Q: How does a nanobody grip a site where greasy side chains, mostly on helices and a strand, lie among glutamines and glutamates that need polar partners? The target is a plasmid stabilization system protein from Geotalea uraniireducens.

Target sequence: MNKSMKIRFFPSAEAELQDAVNYFNSQCEGLGFEFAAEIQRTIERIISNPEAWTKLSVYCHRCRTKRFPHAVIYYIENNLLFVVSIMHMKREPNSWRTYLPPHKQ

Starting nanobody: QVQLQESGGGLVQAGGSLRLSCTVSGRLPSNFALGWFRQAAGKGREFVAAMSWRGGSTYHTDSVKGRFTISKDSAKNTMYLQMNSLKPEDTAVYYCAHGRESVFWTSERFYDNWGQGTQVTVSS

Co-folded model of the target and the binder:
Amino acid sequence: MNKSMKIRFFPSAEAELQDAVNYFNSQCEGLGFEFAAEIQRTIERIISNPEAWTKLSVYCHRCRTKRFPHAVIYYIENNLLFVVSIMHMKREPNSWRTYLPPHKQ
Amino acid sequence: QVQLQESGGGLVQAGGSLRLSCTVSGRLPSNFALGWFRQAAGKGREFVAAMSWRGGSTYHTDSVKGRFTISKDSAKNTMYLQMNSLKPEDTAVYYCAHGRESVFWTSERFYDNWGQGTQVTVSS
């Protein structure tokens, strides 16, 4: 079932996550940890219902976090969840496309 | 690939203490996190504590906060879990896990590399 789905972060998403965690920790002690926990819950929601979330392109979807102004941009291929971007909703809406090879944009 | 080996488990009376060790070897990235998970008989694996290796930040689940302390020896690539005031509810197989990010994940799904586990049994 979807419970066995493996997770892969793009280097871009890893960097964005780390930057956000550092930012929130600089604003309030422990807030970056709460952000990471929210990203974890968001990814678990995606795994539970991979096709339920806003479709952005042929491949990619967006699932919003509940507690932060961020969304997870992802696609699924061969039972792998690829996290393309962890994106602040105020950023240019298509900025994540440059992280993908042309055939997946 | 990262390899993990736990040690220090055993049988102890309630109120007692144990120190678990997790030695990490192999190809290590510059930033990573190590976590402790435990699995009681008939239950799923649950998060106990984790640390960011380079930054030194730690996190403990509420049920062990104040009783368990996570620490490291960077020269030995070893993480420790000091478990004090042990309760029968702490009885489980304890696992060390390695994550690639320096972010604390509390779900086992986010950890790719695991040790074999060490049994901790707390008698009443």

A: It has to cover the greasy surface without stranding the polar groups. This binder uses mainly its CDR3 loop, with one tyrosine from CDR2. All structures and binding outcomes here are computed, not measured. Numbering is sequential along each chain, with no antibody scheme. Each step edits the template, the best design so far.

Q: The first step is F110Y. The binder's Phe110, in CDR3, nestles against the target's Ile7, Phe9, Gln40 and Ile43. Is the edit predicted to be a help, a hindrance, or neither?

A: A large hindrance. The variant has no reliable pose, so its contacts are unknown. The added hydroxyl plausibly finds neither room nor a partner in this mostly greasy spot.

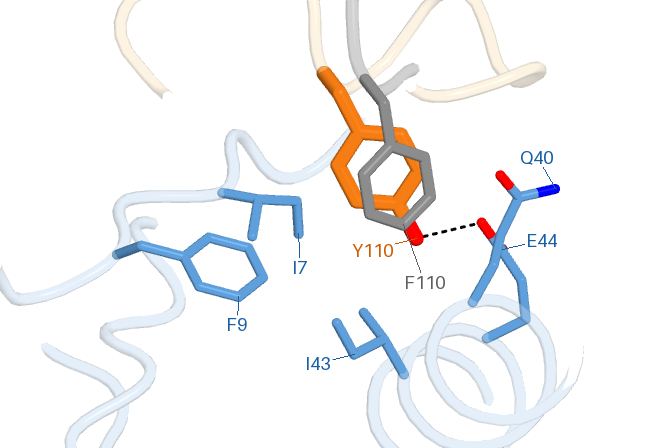
F110Y beside the target's Ile7, Phe9, Gln40 and Ile43, with the old side chain gray, the new one orange and target residues blue. Each close-up shows one of several predicted models, with close polar atoms joined by dashes; the description keeps to bonds found in a majority of the models.

Q: Arg109, in CDR3, hydrogen-bonds to the backbone of the target's Lys3 and Met5 and lies against Ile7 and Ile47. Is the R109L variant expected to hold on more tightly?

A: Seemingly not; its grip stays similar, and the template stands. Leucine loses the hydrogen bonds and only grazes Lys3, Ile7 and Ile47, which suggests that arginine's contacts add little overall.

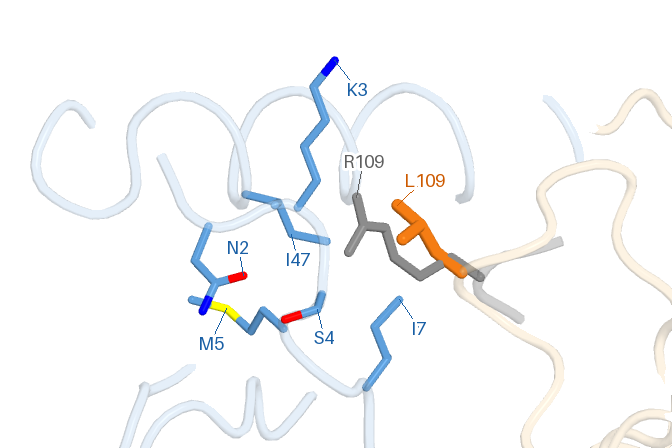
R109L with the target's Lys3, Met5, Ile7 and Ile47.

Q: F110H puts another ring in place of the phenyl that meets the target's Ile7, Phe9, Gln40 and Ile43. Does it strengthen predicted binding?

A: No, predicted binding gets far weaker, with no trustworthy pose. Histidine is smaller and more polar, and probably a poor match for these hydrocarbon neighbors.

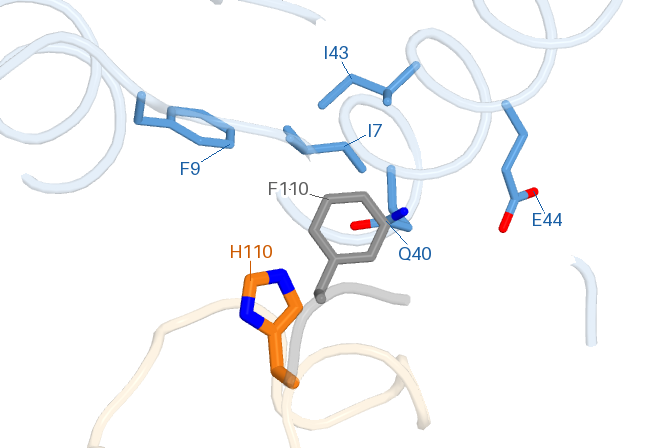
F110H with the target's Ile7, Phe9, Gln40 and Ile43.

Q: Ser107, in CDR3, rests against the target's Gln40, shares a backbone hydrogen bond with it, and also hydrogen-bonds to Glu44. In the model, does S107T tighten or loosen the complex?

A: It loosens it greatly, and the binder's placement becomes uncertain. Threonine keeps the hydroxyl, so the extra methyl is the likely trouble, crowding Gln40 or disturbing the loop.

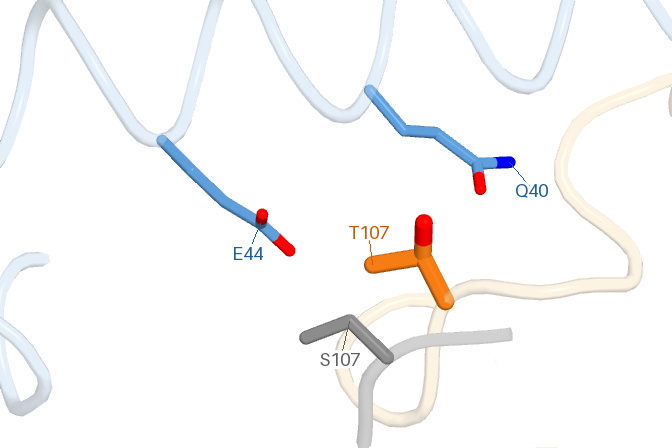
S107T with the target's Gln40 and Glu44.

Q: S107N offers the target's Gln40 and Glu44 an amide where serine offers a hydroxyl. Would it be predicted to mature affinity?

A: No, predicted affinity erodes sharply, and no dependable pose emerges. Asparagine can hydrogen-bond too, but like threonine it may be too bulky here.

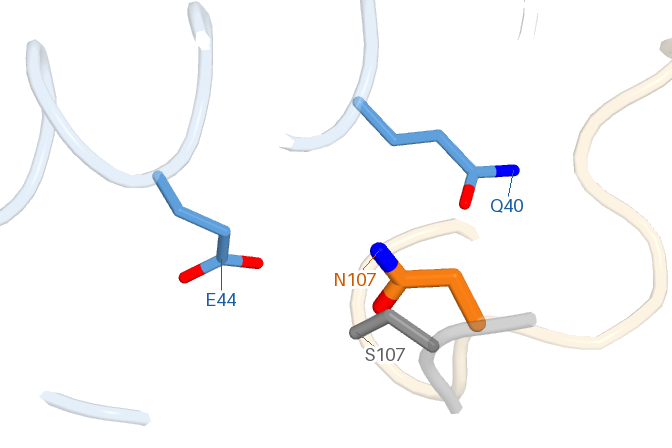
S107N with the target's Gln40 and Glu44.

Q: F110I sets an aliphatic side chain where the ring contacts the target's Ile7, Phe9, Gln40 and Ile43. What is the computed verdict?

A: A large hindrance, again without a credible pose. Being hydrophobic is apparently not enough. Together with tyrosine and histidine, this suggests a spot suited to a flat, nonpolar ring of phenylalanine's size.

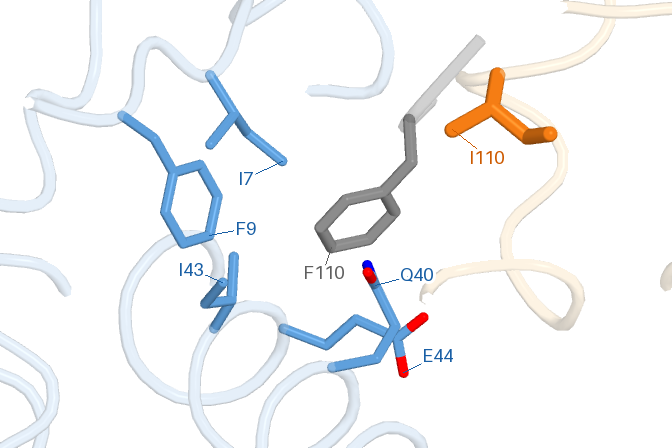
F110I with the target's Ile7, Phe9, Gln40 and Ile43.

Q: Trp105, in CDR3, presses against the target's Phe9, Leu17 and Gln40. Is the W105F variant expected to hold on more tightly?

A: Seemingly yes, by a wide margin, and it becomes the template. Phe105 keeps Leu17 and Gln40 and trades Phe9 for Ala36. The binder's Val103 gains contact with the target's Gln18, while its Glu101 stops resting against Glu14. The smaller ring probably seats better between the helices.

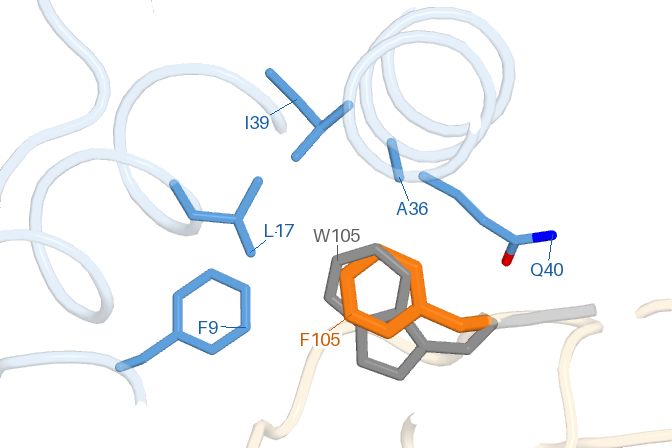
W105F with the target's Phe9, Leu17, Ala36 and Gln40.

Q: Next door, the binder's Phe104 leans on the target's Phe33. Does F104M strengthen predicted binding?

A: Yes, it strengthens predicted binding and joins W105F in the template. Met104 only brushes Phe33 and Ala36, and the binder's Glu101 regains its contact with the target's Glu14. These contacts do not explain the gain, though a flexible side chain might let the loop settle.

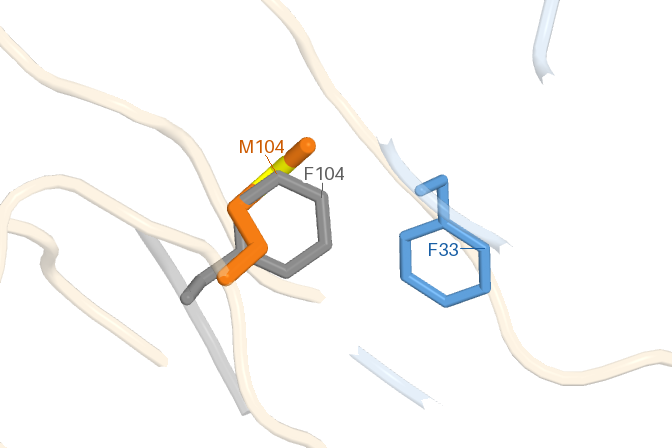
F104M with the target's Phe33.

Q: The binder's Arg100, in CDR3, forms a salt bridge with the target's Glu14 in the starting design, but in the current template it sits near the target's Arg8. In the model, does R100I tighten or loosen the complex?

A: It tightens it, and the edit is carried forward too. Ile100 lies against Ile7 and Phe9 on the target's strand. The benefit could come from removing repulsion between positive charges, from the new hydrophobic contact, or from both.

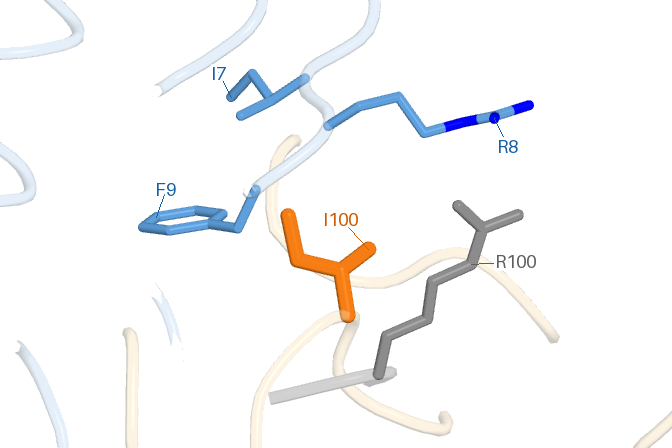
R100I with the target's Ile7, Arg8 and Phe9.

Q: Val103, in CDR3, sits against Leu17, Gln18 and Val21 on a target helix. Would V103S be predicted to mature affinity?

A: No, predicted affinity erodes badly. Ser103 makes no lasting contact with the target. Its neighbors shift too: Ile100 trades Ile7 for Glu14, Phe105 gains Phe9, and Glu101 moves away from Phe9 and Glu14's charge. Serine is probably too small and polar to cover Leu17 and Val21.

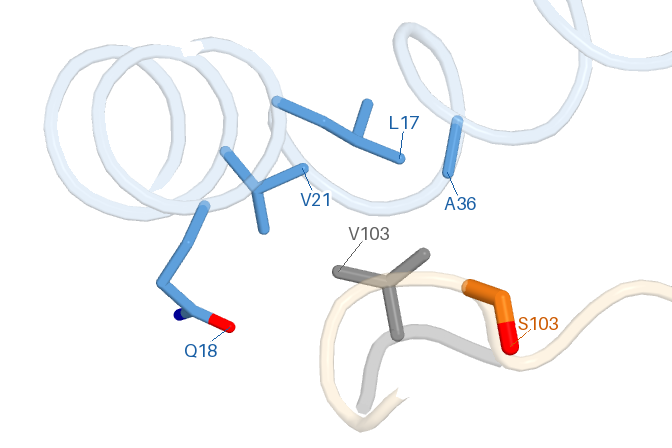
V103S with the target's Leu17, Gln18 and Val21.

Q: The binder's Phe105 touches the target's Leu17, Ala36 and Gln40. Is F105H predicted to be a help, a hindrance, or neither?

A: A large hindrance. His105 touches and hydrogen-bonds to Gln40 but leaves Leu17 and Ala36. The binder's Thr106 also loses contact with Phe33, and Ser107 loses its backbone hydrogen bond to Gln40. The new polar bond seems poor compensation for these losses.

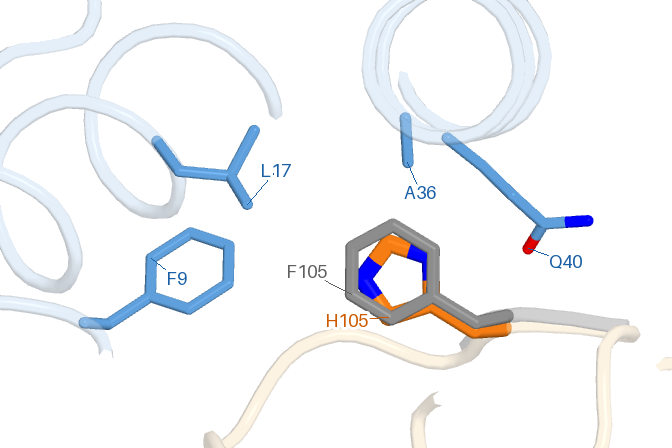
F105H with the target's Leu17, Ala36 and Gln40.

Q: Tyr59, in CDR2, rests against the target's Phe33. Is the Y59F variant expected to hold on more tightly?

A: Seemingly not; its grip stays similar, so tyrosine remains. Phe59 makes the same contact, implying that the hydroxyl matters little.

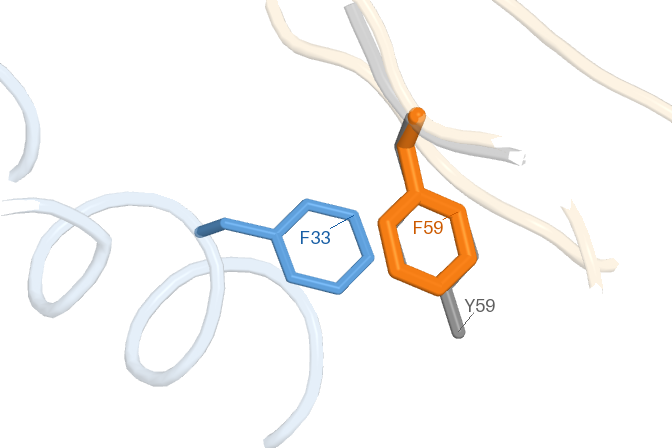
Y59F with the target's Phe33.

Q: F105K puts a long, charged side chain where the ring meets the target's Leu17, Ala36 and Gln40. Does it strengthen predicted binding?

A: No, predicted binding gets much weaker, and the model cannot place the binder with any certainty. Burying a charge beside Leu17 and Ala36 is likely costly.

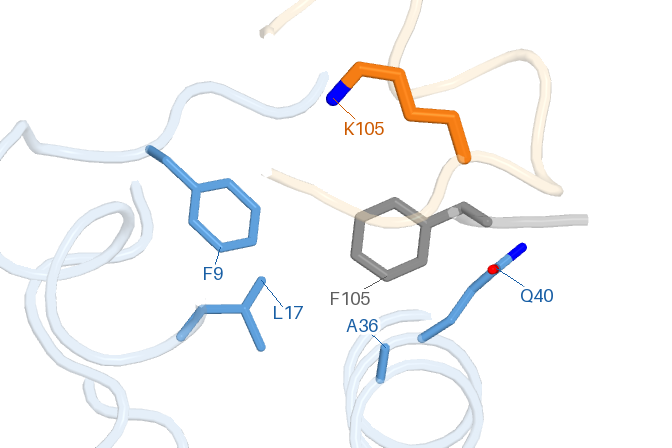
F105K with the target's Leu17, Ala36 and Gln40.

Q: The binder's Arg109 now hydrogen-bonds to the backbone of the target's Asn2, Lys3 and Met5, still lying against Ile7 and Ile47. In the model, does R109K tighten or loosen the complex?

A: Neither; modelled binding is about unchanged, and arginine stays. Like leucine, lysine merely skims Lys3, Ile7 and Ile47. Hydrogen bonds to the end of the target chain may be worth little because they compete with water.

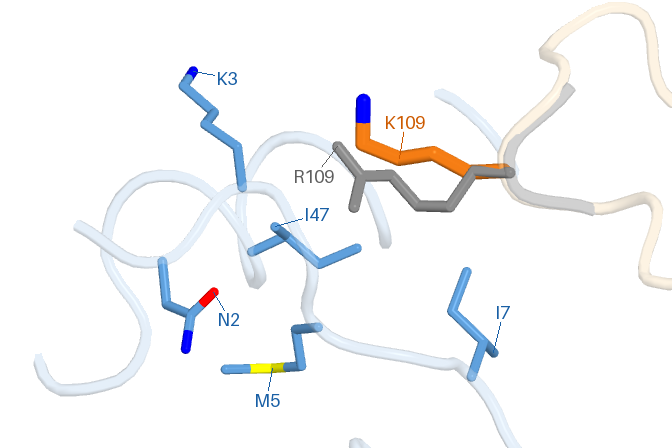
R109K with the target's Asn2, Lys3, Met5, Ile7 and Ile47.

Q: F105V places a small hydrophobic side chain where phenylalanine spans the target's Leu17, Ala36 and Gln40. Would it be predicted to mature affinity?

A: No, predicted affinity erodes steeply. Val105 touches only Gln40, and a new contact between the binder's Arg109 and the target's Glu44 does not make up for it. Valine looks too short to fill the space.

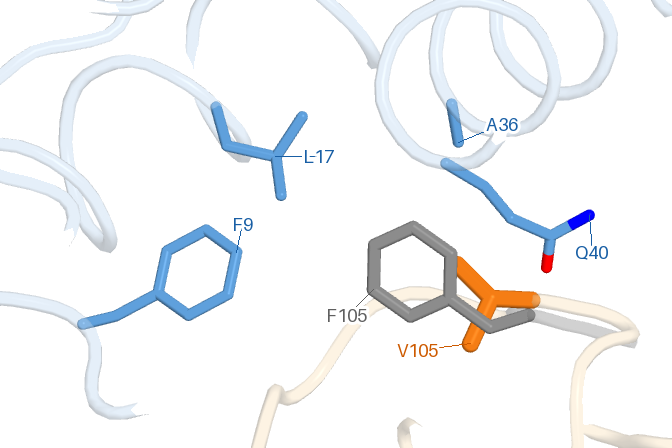
F105V with the target's Leu17, Ala36 and Gln40.

Q: The binder's Ser107 still rests against the target's Gln40 and keeps their backbone hydrogen bond, though no longer the bond to Glu44. What is the computed verdict on S107V?

A: A large hindrance, with no convincing pose. Threonine, asparagine and valine are all larger than serine, so limited room is the simplest inference.

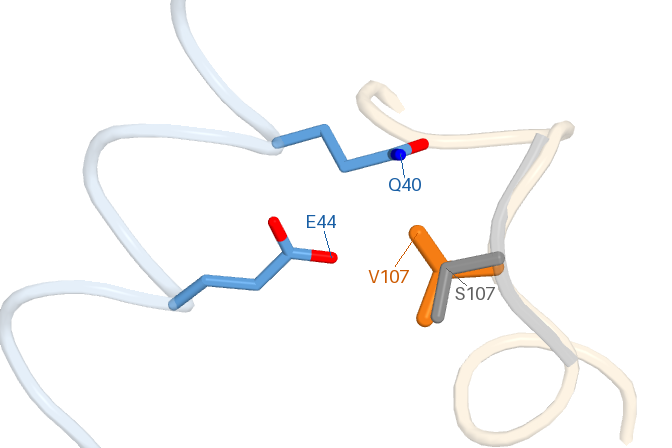
S107V laid onto the template's pose, with the target's Gln40 and Glu44.

Q: Which design comes out best overall?

A: The one carrying R100I+F104M+W105F. It is predicted to bind far better than the start, and its interface is modelled with confidence.

Final nanobody: QVQLQESGGGLVQAGGSLRLSCTVSGRLPSNFALGWFRQAAGKGREFVAAMSWRGGSTYHTDSVKGRFTISKDSAKNTMYLQMNSLKPEDTAVYYCAHGIESVMFTSERFYDNWGQGTQVTVSS

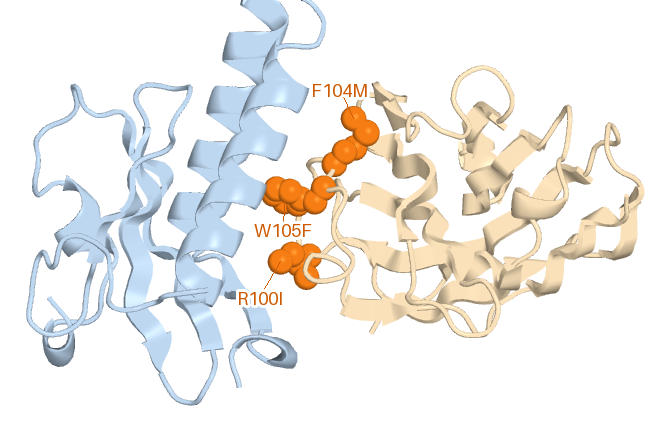
The whole final complex, with the target pale blue, the binder pale orange and the side chains that differ from the start as orange spheres.

Q: What does this target want from a binder?

A: The predictions favor a closely fitted, largely hydrophobic CDR3. They prefer phenylalanine at binder position 105, against the target's Leu17, Ala36 and Gln40, and at 110, against Ile7, Gln40 and Ile43. They also favor valine over serine at 103, covering Leu17 and Val21, and a small serine at 107 beside Gln40. Isoleucine does better than arginine at 100, and methionine better than phenylalanine at 104.

Positions 59 and 109 tolerate the edits tried. The binder's Ser102 and Thr106 hydrogen-bond to the target's Gln18 and Gln40, but their importance is untested. The predictions argue against polar or undersized side chains at 103, 105 and 110, the bulkier tryptophan at 105, and added bulk at 107.